The binder covered a mostly helical face of SdhE, an FAD assembly factor from Pseudomonadota, along with an adjoining loop. This surface mixed exposed hydrophobic side chains with charged ones, many of them acidic.

Target sequence: MLAEVAKLRWRCRRGMRELDAILTNFLQTSYESLSVDDKVRFEALLELPDPELHAYLLGRYDATDANVEALLNRIRTEFHS

Starting binder, a 123-residue nanobody: QVQLVESGGGLVQAGGSLRLSCAASGSILYRFDVGWYRQAPGKERELVAAIGRNGRIIYADSVKGRFTISRDNAKNTVYLQMNSLKPEDTAVYYCNFFLFGSSGGVLRIDDYWGKGTPVTVSS

Structure prediction before any mutation:
Amino acid sequence: MLAEVAKLRWRCRRGMRELDAILTNFLQTSYESLSVDDKVRFEALLELPDPELHAYLLGRYDATDANVEALLNRIRTEFHS
Amino acid sequence: QVQLVESGGGLVQAGGSLRLSCAASGSILYRFDVGWYRQAPGKERELVAAIGRNGRIIYADSVKGRFTISRDNAKNTVYLQMNSLKPEDTAVYYCNFFLFGSSGGVLRIDDYWGKGTPVTVSS
């Protein structure tokens, strides 16, 4: 198992039940299929504070960049499917 | 205002090596994630390598094992070591400093780009 995947999995465990479920689901199902640009965007999202990241993932807040908004929508959709 | 200057590009034979540098004005690198991008004539700009402020590194598949990205916050500089160069690596290389800013329920990208440094790999 690659050490980089373990570090990423650790960063997805934030101690907030719903946020952890959303992030770990996406990591397991879709992260590896992302373009390199979207992988960088995903990792940058993980630097946001938990309340804000949670609000973006619930669709309460918006992103101005089309590629970031598309990534957020994919994460939301994958969790609910 | 952040100014980025790339250097280290040039003409090199296939199989050779180059080391690119991206120096930022001021002592600000520590706050940013950094990407190296490249654009060949007639092609879209593509990400080559990225290094986060937390040290996490991501490479495009086409350069894995050949390119190494690093950052030196004390020198306010990011490097791209390019080994085993191929003609397909010919492009203008750009550095990009970026971070996500969240305010008022809106997520923005704050980013800065250099002017680029050309790299030509002859066969």

All structures and binding effects described here were predicted by computation, and none was measured. Residues were numbered sequentially along each chain, without an antibody numbering scheme.

The binder's framework and CDR2 lay against the target helix bearing V40 and E43, while CDR3 extended to target Y56 and the loop from D62 to D65. Each variant was made from the best design so far, called the incumbent, and compared with it. Substitutions always refer to the binder.

## Variant 1: G105R

G105, in CDR3, shared a backbone hydrogen bond with target D62. With arginine in its place, the design ranked far lower, and no reliable binding geometry emerged. Glycine allows backbone conformations that other residues resist, and the loop may have benefited from that freedom.

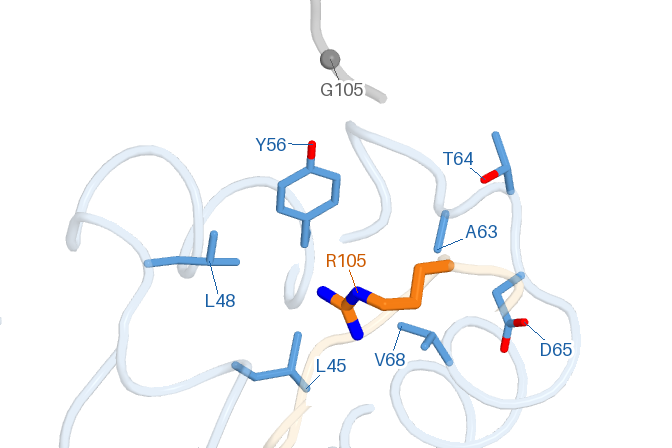
G105R overlaid on the incumbent's pose near target Y56, A63 and T64, with the old side chain gray, the new one orange and target residues blue. These views use one predicted model apiece and draw its polar contacts as dashes; the text counts only contacts that most of the models share.

## Variant 2: S102P

The CDR3 residue S102 rested against target Y56 and hydrogen-bonded to it. Proline was predicted to be very harmful, leaving the binder's placement uncertain. It cannot donate a hydrogen bond and it restricts the backbone, either of which could have disturbed the loop.

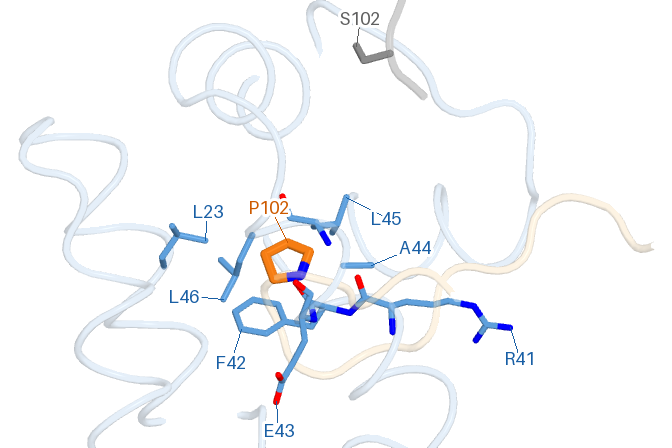
S102P overlaid on the incumbent's pose, with target R41, A44 and L45.

## Variant 3: G52L+S102N

G52, in CDR2, had no stable contact, while S102 still bonded to target Y56. The modelled interaction got stronger, and this variant became the incumbent.

L52 leaned on target E43, and N102 kept the Y56 hydrogen bond while also reaching target E52. Around target E47, binder R53 gained a salt bridge, N54 lost its hydrogen bond and D33 brought a like charge close. The larger side chains probably filled out the interface, although their separate contributions were unknown.

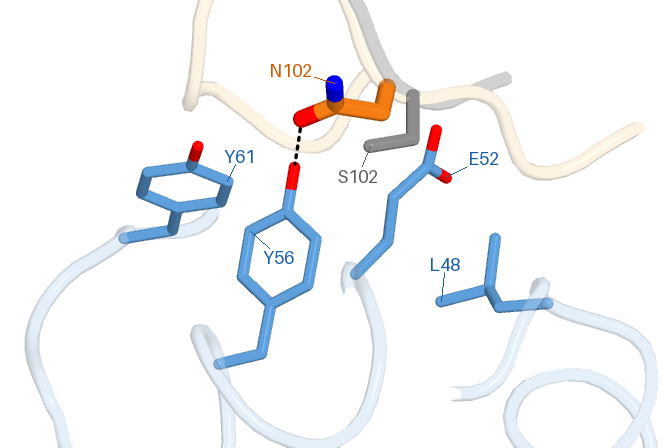
S102N beside target L48, E52, Y56 and Y61.

## Variant 4: V106Q+I109K

In CDR3, the backbone of V106 bonded to target Y56, and I109 lay against target D65. The variant was predicted to bind worse.

Q106 kept the backbone bond and touched target T64, but binder G105 lost its bond to D62. K109 met D65 without forming a salt bridge, so the added charge apparently earned little.

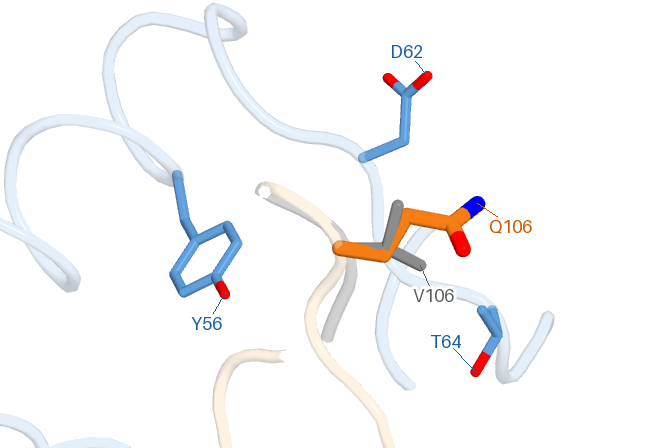
V106Q with target Y56, D62 and T64.

## Variant 5: A50Y+F98I

A50 in CDR2 and F98 in CDR3 both touched target V40. Replacing them sent the design far down the ranking, with no dependable model of the complex. Tyrosine may have crowded the space around V40, or isoleucine may have covered it less well than the phenyl ring.

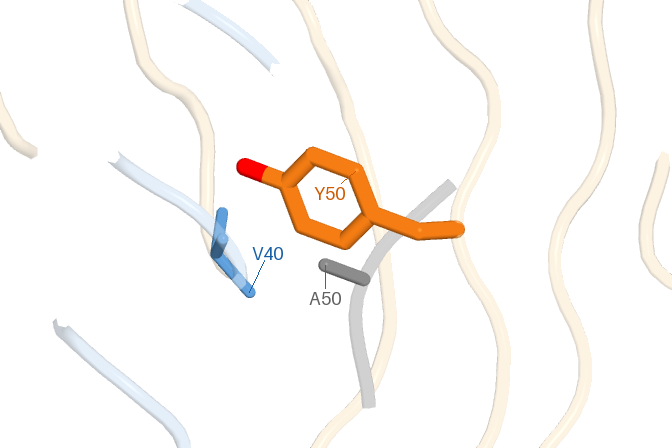
A50Y beside target V40.

## Variant 6: N54D+R56Y+F98T+L107Y

Binder N54 grazed target R11 and E47, R56 formed salt bridges with target E4 and E43, and F98 touched V40. L107 nestled against target L48, Y56 and A63, its backbone bonding to Y56, D62 and T64.

Predicted binding was much worse, and the complex could not be modelled with confidence. Disturbing the hydrophobic contacts of F98 or L107 was a plausible cause, but no single substitution could be blamed.

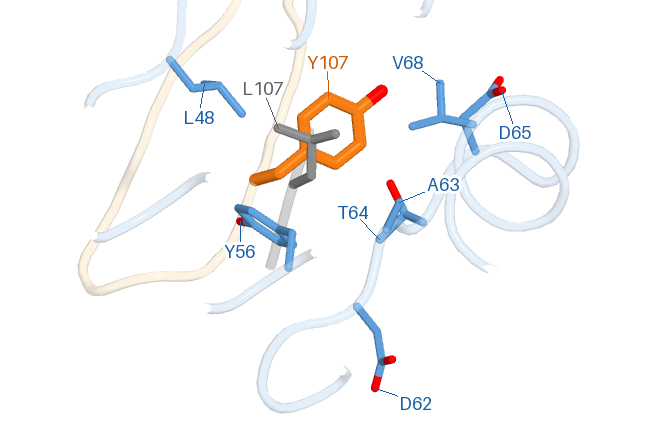
L107Y overlaid on the incumbent's pose, with target L48, Y56, A63 and T64.

## Variant 7: L52I+G105D

Binder L52 contacted target E43, and G105 bonded to the backbone of target D62. This pair was predicted to be very harmful and gave no trustworthy binding mode. Aspartate removed glycine's flexibility and added negative charge near an acidic loop, though isoleucine's altered branching may also have mattered.

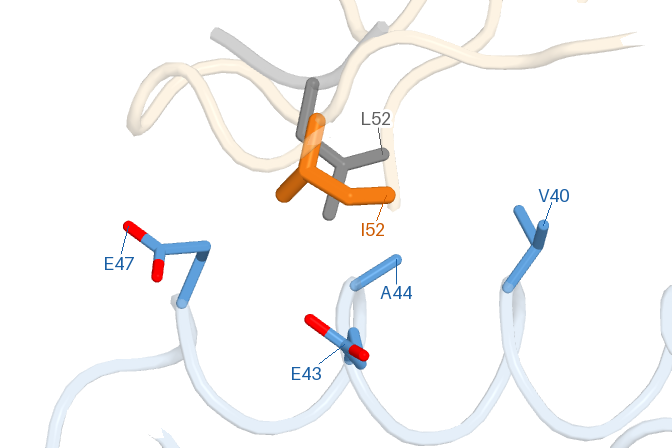
L52I with target V40, E43, A44 and E47.

## Variant 8: I58L

In the incumbent, I58 of CDR2 lay on target V40 and E43. Leucine was predicted to be helpful, and the variant became the new incumbent.

L58 kept both contacts and also reached target K39. Leucine branches one carbon farther from the backbone than isoleucine, which probably fitted this helix surface better while preserving hydrophobic character.

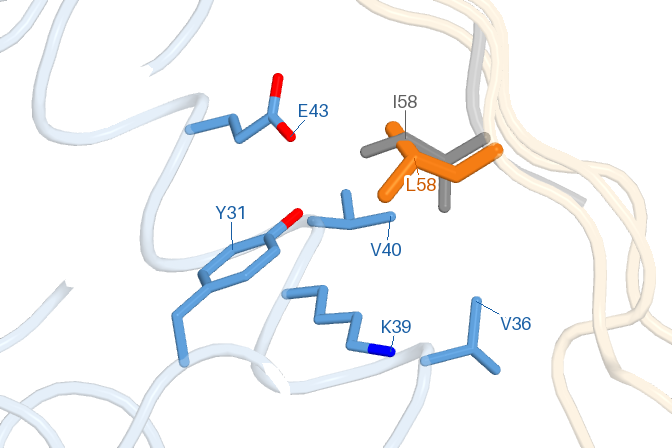
I58L with target K39, V40 and E43.

## Variant 9: G105R

Arginine was tried again in the updated incumbent, where G105 still bonded to target D62. The design ranked lower.

This time the complex could be modelled: R105 lay on target Y61 and hydrogen-bonded to the backbone of target R60. However, the D62 bond disappeared, as did binder R53's salt bridge to E47 and F100's contact with R41. The new contacts apparently did not compensate for these wider shifts.

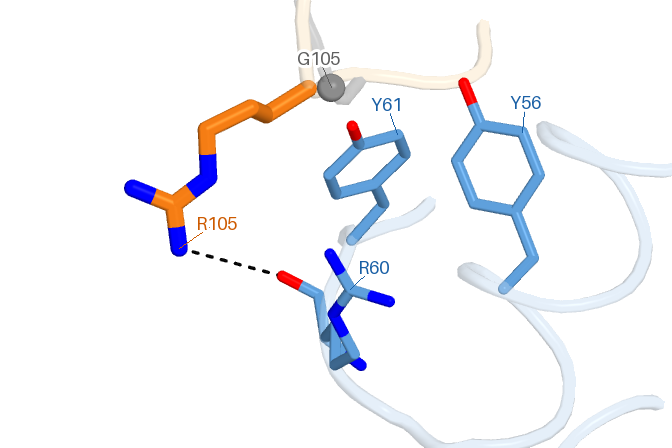
G105R with target Y56, R60 and Y61.

## Variant 10: R53H+L58I+F100D+V106I

Binder R53 paired with target E47, L58 covered K39, V40 and E43, and the backbone of V106 bonded to Y56. F100, in CDR3, sat among target R41, A44, L45 and V68.

The variant ranked far below the incumbent and had no convincing placement. Putting aspartate into the largely hydrophobic site of F100 was a likely cost, since burying a charge strips away its water, but this substitution was not tested alone.

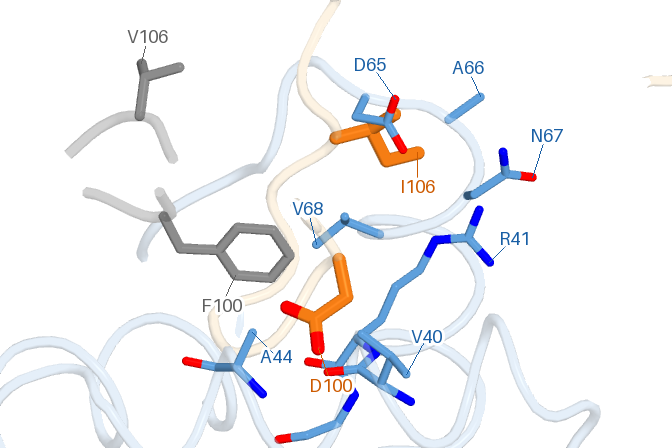
F100D and V106I overlaid on the incumbent's pose, with target R41, A44, D65 and V68.

## Variant 11: N54R+R56M+L58K+G105L

Binder N54 brushed target R11 and E47, R56 paired with E4 and E43, L58 covered the V40 area, and G105 bonded to D62. The modelled interaction became much weaker.

K58 took over the salt bridges while M56 rested on E43, but R54 came near the like-charged target R11. L105 touched target Y61 without the D62 bond, and binder F98, N102 and V106 lost contacts with V40 or Y56. Relocating the salt bridges seemingly could not offset that disruption.

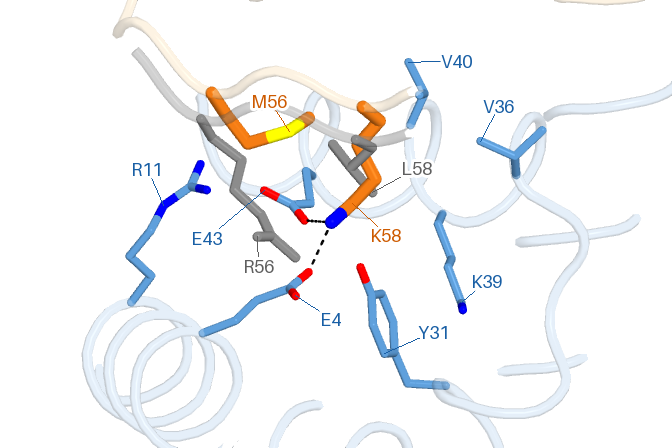
L58K and R56M with target E4, R11, V40 and E43.

## Variant 12: F98R+S103E

Binder F98 touched target V40, whereas S103 in CDR3 had no lasting contact. A large drop in predicted binding followed.

R98 formed a salt bridge with target D37 but approached the positive target R41, and E103 found no partner. Binder L47 and A50 also lost their hold on V40, although L52 now reached it. The new ion pair was probably a poor exchange for that hydrophobic cluster.

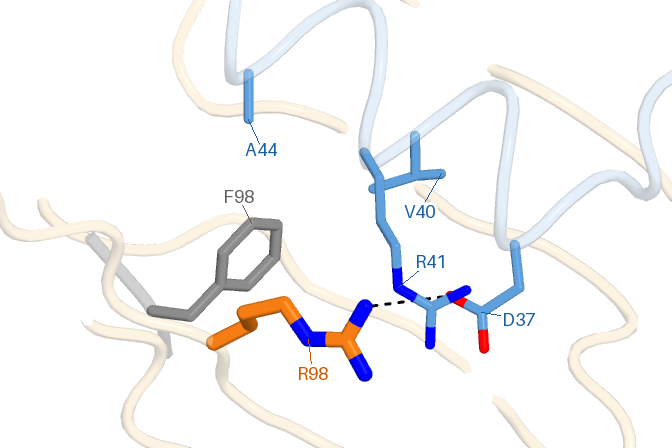
F98R with target D37, V40, R41 and A44.

## Variant 13: L58I+F100I

Binder L58 lay across target K39, V40 and E43, and F100 across R41, A44, L45 and V68. The two isoleucines ranked lower.

I58 no longer reached K39, and I100 touched only A44, suggesting that it was too small to replace the ring. Because L58I undid an earlier gain, the cost of F100I alone remained uncertain.

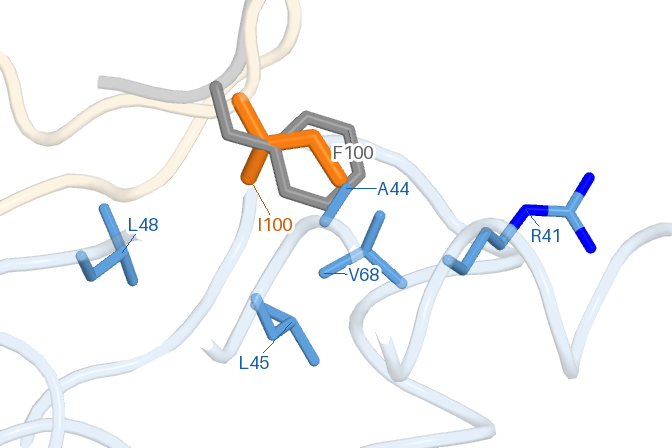
F100I with target R41, A44, L45 and V68.

## Variant 14: G105R+I109R

Binder G105 bonded to target D62, and I109 touched target D65. The modelled interaction weakened.

R105 lay on target Y61 and this time retained the D62 bond, so loss of that bond could not explain every setback involving position 105. R109 left D65 and sat near target R41, where repulsion may have added to the cost.

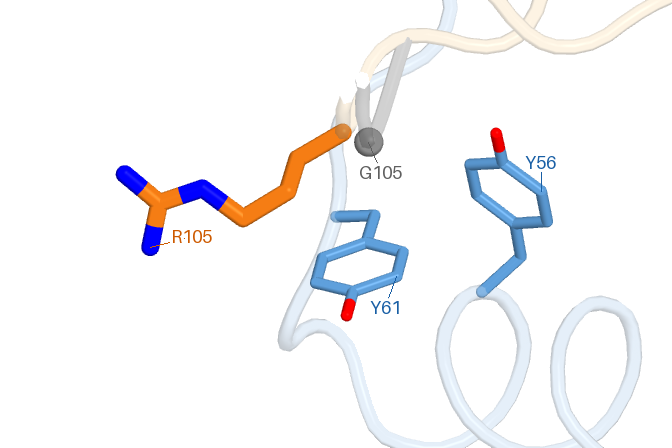
G105R with target Y56 and Y61.

## Variant 15: F32Y+D33S+R56I+G101I

In CDR1, F32 had no steady contact and D33 sat near the like-charged target E47. Binder R56 paired with target E4 and E43, while G101 in CDR3 skimmed L48 and Y56. The variant was predicted to bind better and replaced the incumbent.

S33 removed the charge conflict, I56 settled against target R11 and E43, and binder L52 gained contact with A44. Y32 stayed clear of the target, and I101 only grazed Y56. Reduced repulsion and better packing may have outweighed the lost salt bridges, but the credit belonged to the set as a whole.

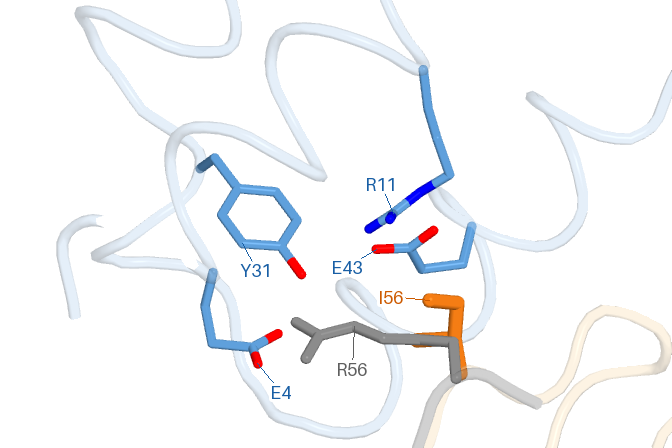
R56I with target E4, R11, Y31 and E43.

## Variant 16: S33Y+Y59M+G105S+R108H

Binder S33, Y59 and R108 made only glancing contact with target E47, V36 and T64, respectively, and G105 bonded to D62. The combination ranked much lower, with no reliable complex. The result fitted a preference for glycine at 105, although any of the other substitutions could have contributed.

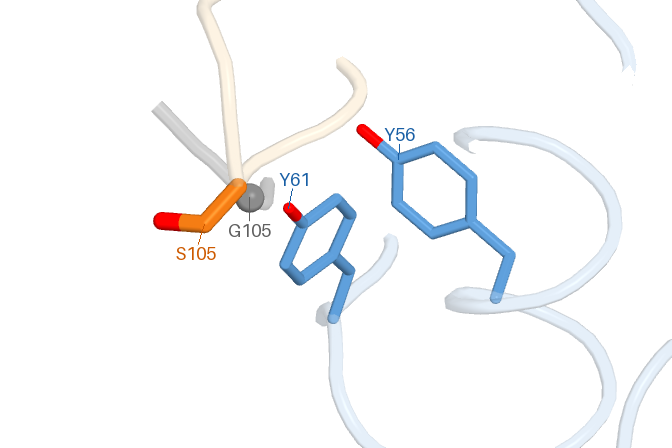
G105S with target Y56 and Y61.

## Variant 17: I109N

Binder I109 rested on target D65. Asparagine alone was predicted to be very harmful.

N109 made no stable contact, and binder L107 shifted from target V68 to L48. Isoleucine may have helped position CDR3, though these modest contact changes did not fully explain so large a loss.

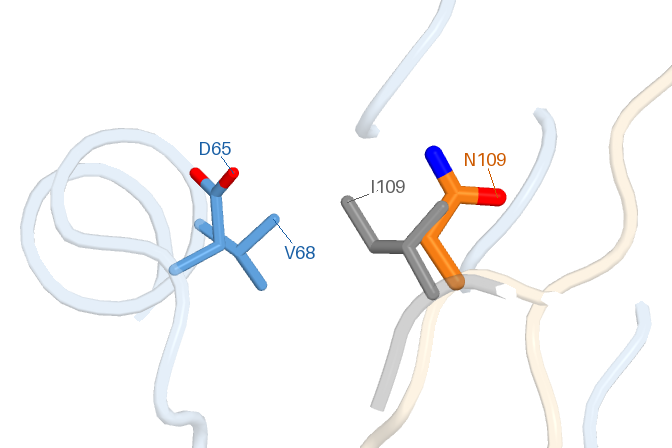
I109N with target D65 and V68.

## Variant 18: S33R+R53A+N54Y+L58F

Binder S33 and N54 lay at the fringe of target E47, with N54 also brushing R11. R53 held E47 through a salt bridge and a backbone bond, and L58 covered K39 and V40. The modelled interaction got far weaker.

R33 took over the salt bridge, A53 kept the backbone bond, Y54 touched R11 and F58 added E43. Yet binder L47 and A50 lost V40, and L52 moved onto it from A44. The bulkier residues may have displaced the binder from the helix.

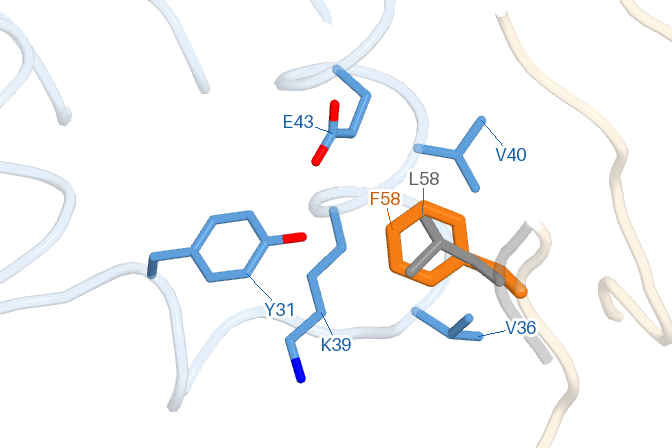
L58F with target K39, V40 and E43.

## The final design

Variant 15 was the best overall, ranking far above the start with a confidently predicted interface. It carried F32Y+D33S+G52L+R56I+I58L+G101I+S102N.

Final sequence: QVQLVESGGGLVQAGGSLRLSCAASGSILYRYSVGWYRQAPGKERELVAAILRNGIILYADSVKGRFTISRDNAKNTVYLQMNSLKPEDTAVYYCNFFLFINSGGVLRIDDYWGKGTPVTVSS

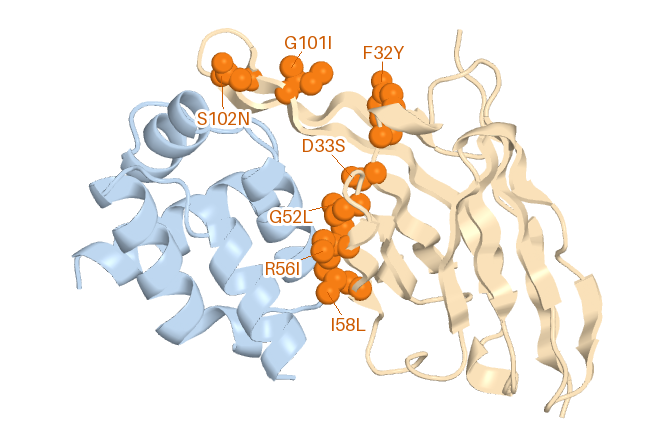
The final complex, with the target pale blue, the binder pale orange and side chains that differ from the start shown as orange spheres.

On the target helix, the predictions favored close hydrophobic packing: binder L47, A50, L58 and F98 around V40, L52 and I56 beside E43, and the ring of F100 against A44, L45 and V68. At target E47, they favored a design with a neutral residue at binder position 33 and arginine at 53.

Toward target Y56 and the adjoining loop, the preferred CDR3 had a small hydrogen-bonding side chain at 102, glycine at 105, backbone bonds from 105 through 107, and hydrophobic L107 and I109. The clearest single-position evidence supported leucine at 58, glycine at 105 and isoleucine at 109.

The predictions argued against proline at 102, polar or charged replacements at 98, 100 and 109, and added positive charge near target R11 or R41. Despite this surface's acidity, they favored well-fitted packing and backbone hydrogen bonds over salt bridges gained at their expense.